# Side-chain replacements in a nanobody designed against ClpS

The target was the ATP-dependent Clp protease adapter protein ClpS from Pseudomonadota.

Target sequence: MMFPVSTTQPVRAMADKDDGSPGTPGVGIATRTRAKAKKPSMYKVLLLNDDYTPMEFVVMVLQRFFNMDIEQATQVMLHVHQQGVGVCGVFSYEVAETKVNQVMDAARQNQHPLQCTLEKA

Starting nanobody (numbered sequentially, without an antibody scheme): QVQLVESGGGLVQAGGSLRLSCGASGTKDGFYAMGWYRQASGKQRELVASIFDENFTKYADSVKGRFTISRDNAKNTVYLQMNSLKPEDTAVYYCKAVKFEPPDLESYWGQGTQVTVSS

All structures and effects described here were obtained by computational prediction and assessment of the interface, and none was measured.

## V98L/P103G

The first candidate, V98L/P103G in CDR3, was predicted to destabilize the complex relative to the starting design, which served as the baseline. Nanobody V98 had only grazed target I70 and E71, and P103 had grazed target L78 and Q82. The candidate could not be placed reliably, and such marginal contacts did not explain why.

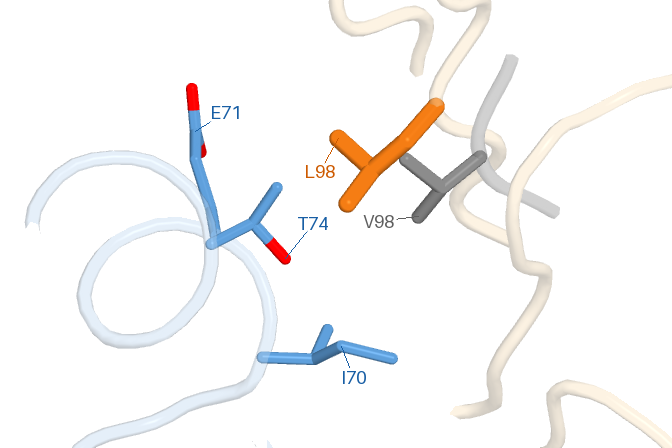
V98L beside target I70, E71 and T74, with the old side chain in gray, the new one in orange and target residues in blue. Here and below, any dashes link polar atoms that lie close in one sampled model; a bond that most other predictions lack is treated as absent in the text.

## K96G

The CDR3 replacement K96G was predicted to destabilize the complex. The lysine had formed a salt bridge with target E71, which glycine cannot supply. No dependable binding geometry emerged, suggesting that the charge pair helped to position the nanobody, although glycine may also have loosened the loop base.

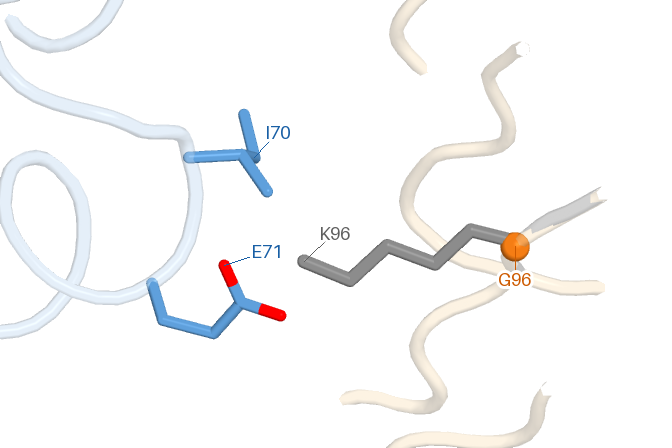
K96G laid onto the baseline pose, with target I70 and E71.

## Y32F/P103G

Pairing Y32F in CDR1 with P103G lowered the predicted stability of the complex. Nanobody Y32 had packed against target M55 and T74 and hydrogen-bonded to T74. Phenylalanine lacks the tyrosine hydroxyl, while glycine frees a backbone that proline restrains. Either change could have contributed to the uncertain pose.

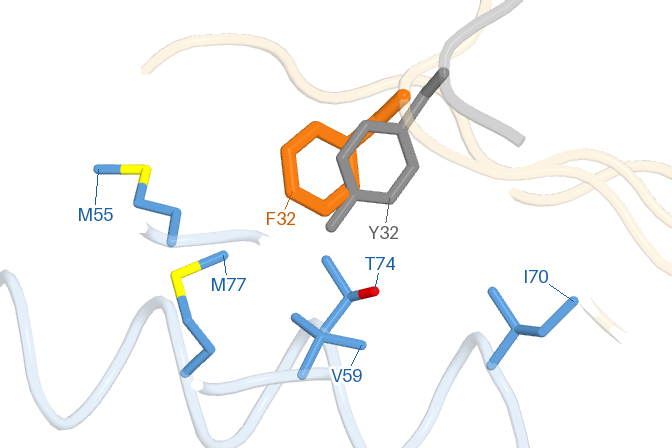
Y32F with target M55, V59, I70, T74 and M77.

## F100Y/L105I

F100Y/L105I, both in CDR3, was also predicted to be destabilizing. Nanobody F100 had rested on target T74, M77 and L78, and L105 on target E71, T74 and Q75. The new contacts could not be established. A hydroxyl near a largely nonpolar patch, or branching closer to the backbone, may have disturbed the fit.

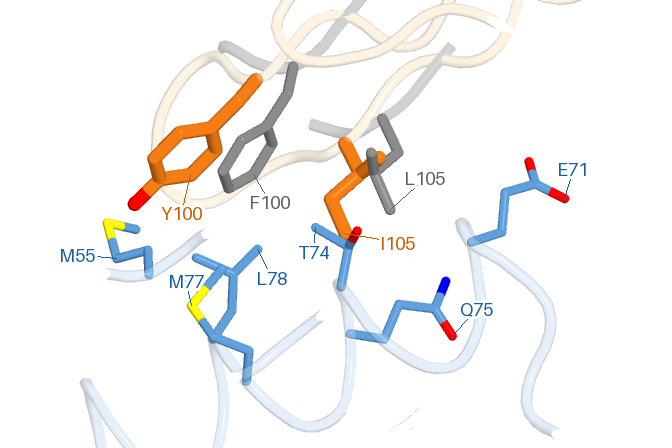
F100Y/L105I with target M55, E71, T74, Q75, M77 and L78.

## P103A/L105I

Destabilization was predicted for P103A/L105I, whose orientation on ClpS remained unresolved. Alanine removed the proline ring that had lain near target L78 and Q82, and isoleucine reshaped the side chain facing target E71, T74 and Q75. L105I was again accompanied by another replacement, so its own effect was unknown.

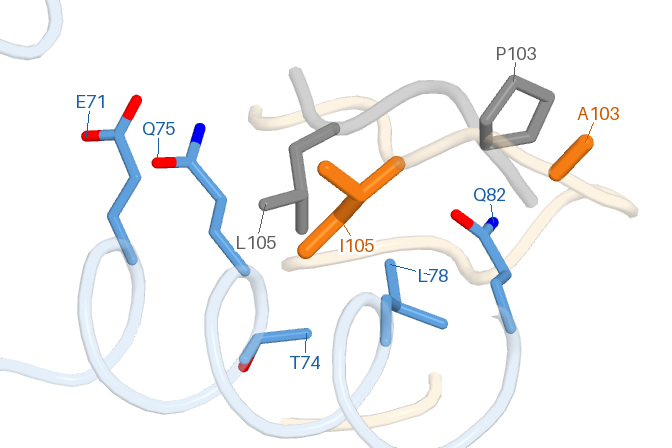
P103A/L105I with target E71, T74, Q75, L78 and Q82.

## F56W/T57A

In CDR2, F56W/T57A was predicted to destabilize the complex. Nanobody F56 had packed against target E56 and F57, whereas T57 had made only slight contact with target R64. Without a trustworthy model, the effect of the larger ring could not be separated from that of shortening its neighbour.

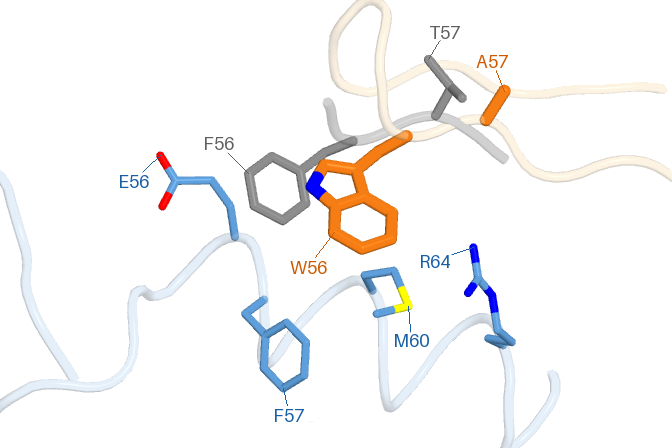
F56W/T57A with target E56, F57, M60 and R64.

## S50I/F52N

The CDR2 candidate S50I/F52N gave a less stable predicted complex and no well-defined pose. Nanobody F52 had covered target E56, V59 and I70, and S50 had lain at the edge of target Q63. Polar asparagine may have suited the valine and isoleucine poorly, or the bulkier residue 50 may have crowded the interface.

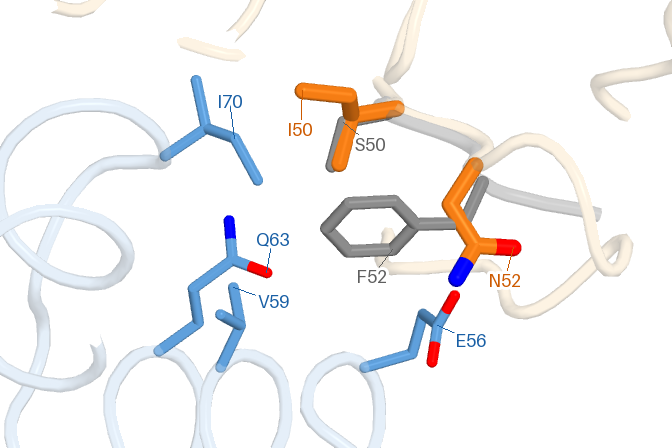
S50I/F52N laid onto the baseline pose, with target E56, V59, Q63 and I70.

## F52L/N55G

F52L/N55G, also in CDR2, was predicted to stabilize the complex substantially and became the baseline. Leucine retained the packing on target E56 and V59 but gave up I70, which nanobody Y32 now contacted. Residue 55 had no persistent target contact before or after.

The backbone of nanobody E54 gained a hydrogen bond to target E56, although nanobody D53 also came near that like charge. A smaller hydrophobe and a flexible glycine may have let the loop settle more favorably, but neither was tested alone.

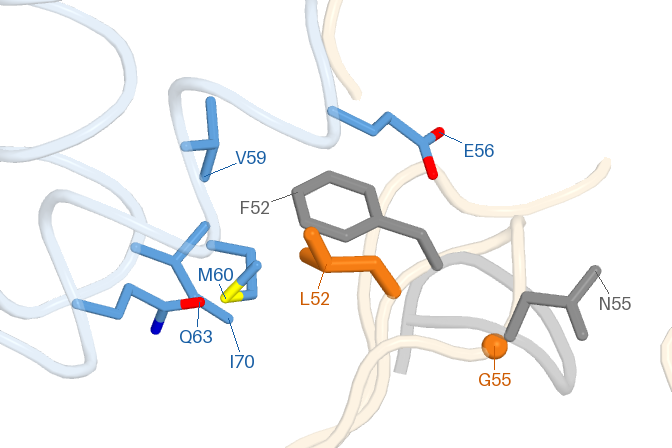
F52L/N55G with target E56, V59, M60, Q63 and I70.

## L52P/L105Y

Against this baseline, L52P/L105Y was predicted to be strongly destabilizing. It altered both the CDR2 leucine on target E56 and V59 and the CDR3 leucine on target E71 and T74, and no convincing arrangement was found. Proline may have distorted CDR2, and tyrosine may have been too bulky for the second site.

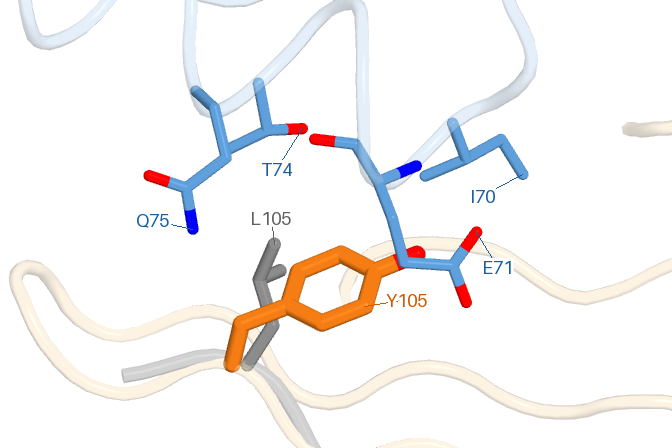
L105Y laid onto the baseline pose, with target I70, E71, T74 and Q75.

## Y32F/D53S

A large loss of predicted stability followed Y32F/D53S. In CDR2, serine replaced a like-charge encounter with a hydrogen bond to target E56, a seemingly favorable exchange. However, F32 moved from target M55, I70 and T74 to E56 and V59, losing the T74 hydrogen bond, and nanobody L105 lost its packing on target E71. These losses plausibly outweighed the gain.

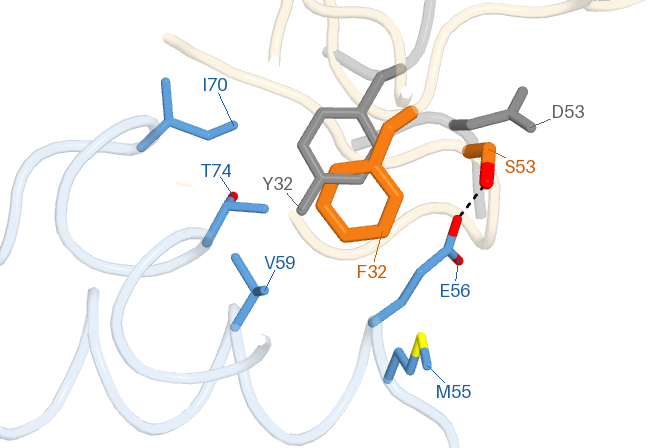
Y32F/D53S with target M55, E56, V59, I70 and T74.

## F100V

F100V alone was predicted to destabilize the complex markedly. The phenylalanine had spanned target M55, T74, M77 and L78, whereas valine reached only L78. Nanobody Y32 also shifted, exchanging its I70 packing and T74 hydrogen bond for packing on target E56 and hydrogen bonds to the M55 and E56 backbone. The large ring thus appeared both to cover the hydrophobic patch and to help hold Y32 in place.

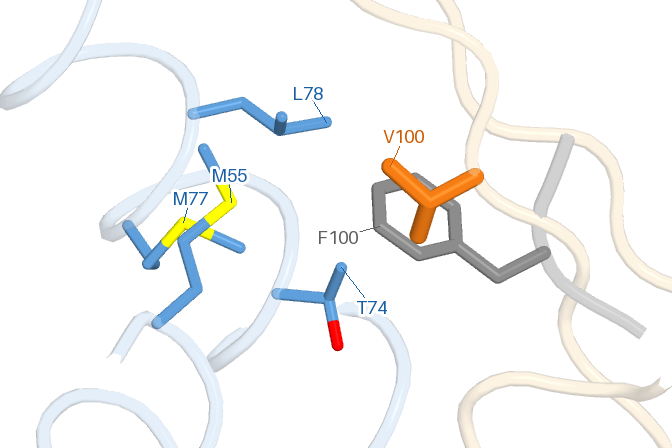
F100V with target M55, T74, M77 and L78.

## F56W

On its own, F56W was predicted to stabilize the complex considerably, and it was carried forward. Tryptophan kept the phenylalanine's contacts with target E56, F57 and M60 and extended to N110, probably burying more surface. The earlier F56W/T57A result may therefore have reflected T57A or the different CDR2 of the starting design.

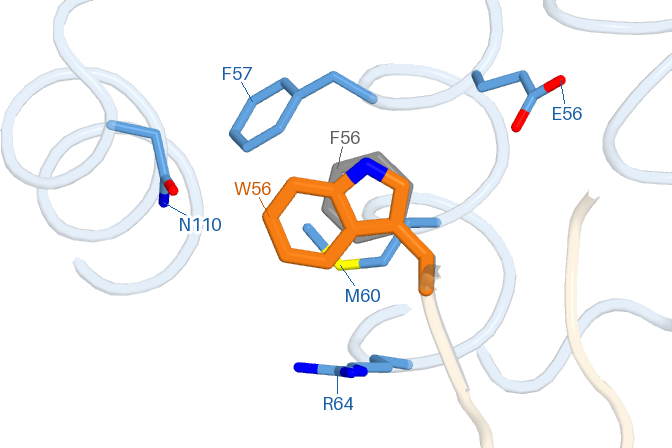
F56W with the previous binder laid onto the new pose, showing target E56, F57, M60, R64 and N110.

## Y32F/E54D

Y32F/E54D was predicted to destabilize the updated baseline complex. F32 packed on target M55, E56, V59 and T74 but lost I70 and the T74 hydrogen bond. In CDR2, D54 still touched target E56, without the former like-charge proximity or backbone hydrogen bond. Nanobody W56 left target E56, F57 and N110 and gained Q63. New packing by nanobody D53 and V98 apparently did not compensate.

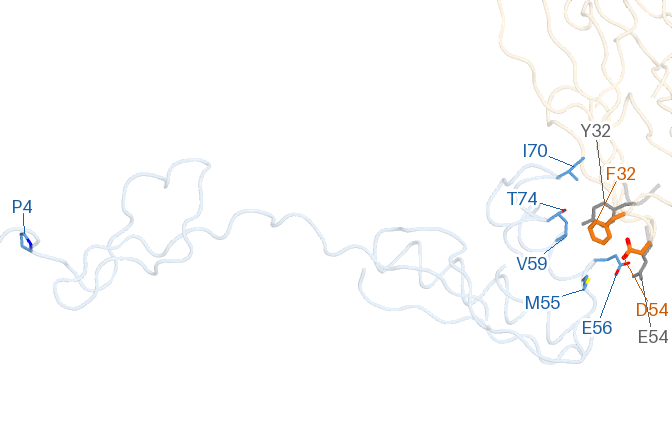
Y32F/E54D with target P4, M55, E56, V59, I70 and T74.

## L105V/S107Y

For L105V/S107Y in CDR3, the prediction was severe destabilization. Valine kept target T74 but exchanged E71 for L78. Nanobody S107 had hydrogen-bonded to target E71, whereas tyrosine packed against it and bonded to Q75 instead. Nanobody Y32 also lost target M55 and I70, suggesting that the changes displaced the binder, despite some new contacts from CDR1 and CDR2.

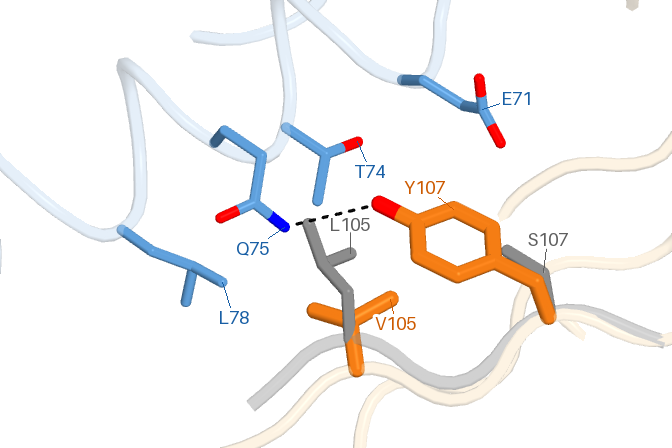
L105V/S107Y with the previous binder laid onto the new pose, showing target E71, T74, Q75 and L78.

## D53S/K58L

The CDR2 pair D53S/K58L was predicted to stabilize the complex and was adopted as the baseline. Where aspartate had placed a negative charge near target E56, S53 formed side-chain and backbone hydrogen bonds to it. L58 gave up the lysine's hydrogen bonds to target N67 and the Q63 backbone, kept its packing on Q63 and added R64.

Reduced repulsion near both E56 and R64 was a plausible explanation, though the individual contributions were not resolved. Unlike the earlier D53S candidate, this one retained Y32.

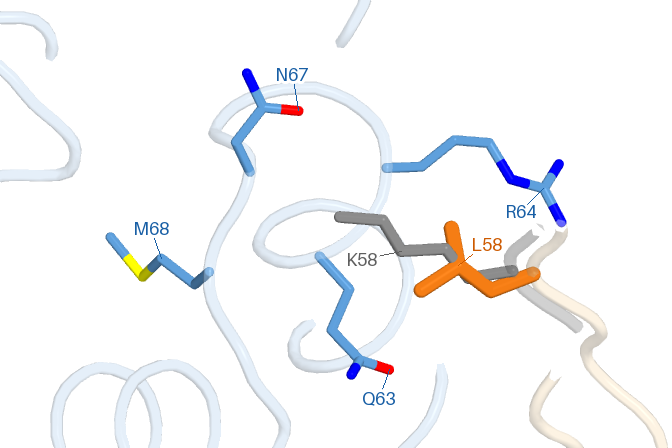
K58L with target Q63, R64, N67 and M68.

## F100M/L105E

F100M/L105E sharply reduced the predicted stability of the complex. Methionine retained only target M77 from the patch that phenylalanine had covered, and nanobody Y32 lost target M55. E105 hydrogen-bonded to target Q75 but lost T74 and brought a carboxylate against target E71. Poorer hydrophobic coverage and charge repulsion may both have contributed.

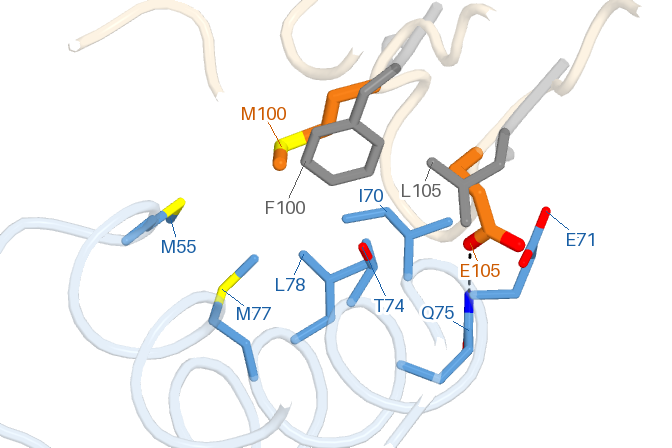
F100M/L105E with target M55, I70, E71, T74, Q75, M77 and L78.

## P102F/L105H

The CDR3 candidate P102F/L105H was predicted to destabilize the complex greatly. P102 had scarcely reached target F3, whereas phenylalanine packed on target H81. H105 hydrogen-bonded to target E71 and packed on T74 and Q75. Elsewhere, nanobody Y32 lost target I70, W56 lost E56 and F100 lost T74. The local gains seemed to come at the expense of the established aromatic contacts.

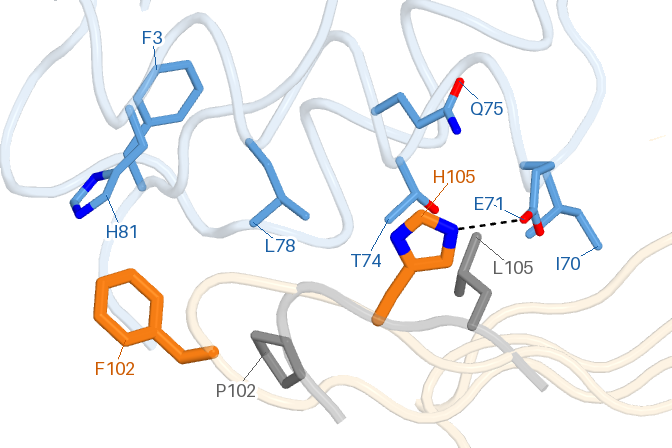
P102F/L105H with target F3, I70, E71, T74, Q75, L78 and H81.

## Y32F/P103A

With Y32F/P103A, the complex was predicted to be destabilized. F32 again lost the T74 hydrogen bond and traded target I70 for E56 and V59. The backbone of nanobody P103 had hydrogen-bonded to target Q75, whereas alanine merely brushed Q82. New hydrogen bonds from nanobody Y37 to target D69 and from S50 to Q63 were apparently insufficient to offset this.

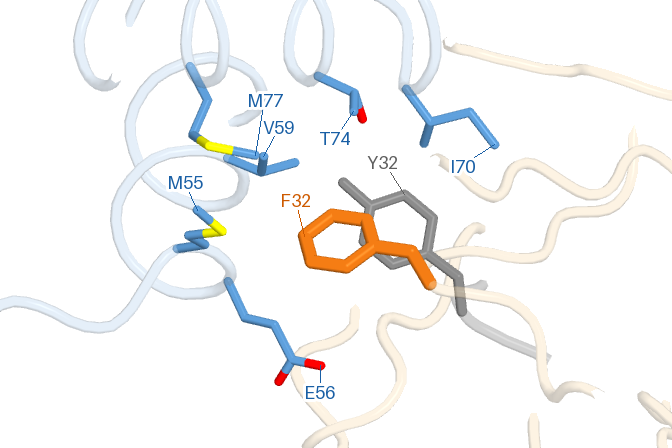
Y32F with target M55, E56, V59, I70, T74 and M77.

## Y32H

The single replacement Y32H was predicted to be highly destabilizing. Histidine preserved the hydrogen bond and packing with target T74 but no longer reached M55 or I70. Nanobody S50 and V98 gained contact with I70, while W56 lost target E56. The hydrogen bond alone was evidently not enough, and tyrosine's larger ring probably mattered as well.

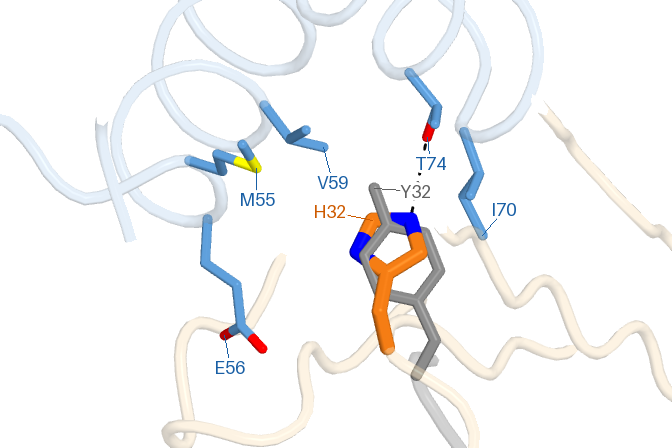
Y32H with target M55, E56, V59, I70 and T74.

## Final design and interface preferences

The best design carried F52L/D53S/N55G/F56W/K58L, all in CDR2. Its interface was modelled with confidence, and its complex was predicted to be much more stable than that of the starting design.

Final sequence: QVQLVESGGGLVQAGGSLRLSCGASGTKDGFYAMGWYRQASGKQRELVASILSEGWTLYADSVKGRFTISRDNAKNTVYLQMNSLKPEDTAVYYCKAVKFEPPDLESYWGQGTQVTVSS

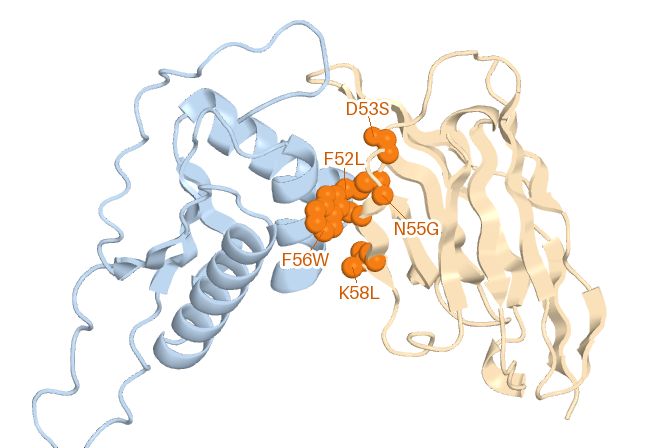
The final complex, with the target in pale blue, the nanobody in pale orange and the side chains that differ from the start as orange spheres.

The predictions favored large aromatic side chains on the helical surface of ClpS. Nanobody Y32 combined packing on target M55 and I70 with a hydrogen bond to T74, F100 covered target M55, T74, M77 and L78, and W56 stretched across target E56, F57, M60 and N110. Leucine was favored at nanobody position 52, on target E56 and V59, and at 58, on Q63 and R64, although each arrived with a second replacement.

Around the target's glutamates, the predictions favored hydrogen-bond donors or an opposite charge: nanobody S53 at E56, and K96 and S107 at E71, with L105 packed alongside. They disfavored shrinking Y32 or F100 and removing K96. Candidates that removed the Y32 hydroxyl or replaced P103 or L105, including one that put an acid against target E71, were also all predicted to be less stable, though those replacements were tested only in pairs.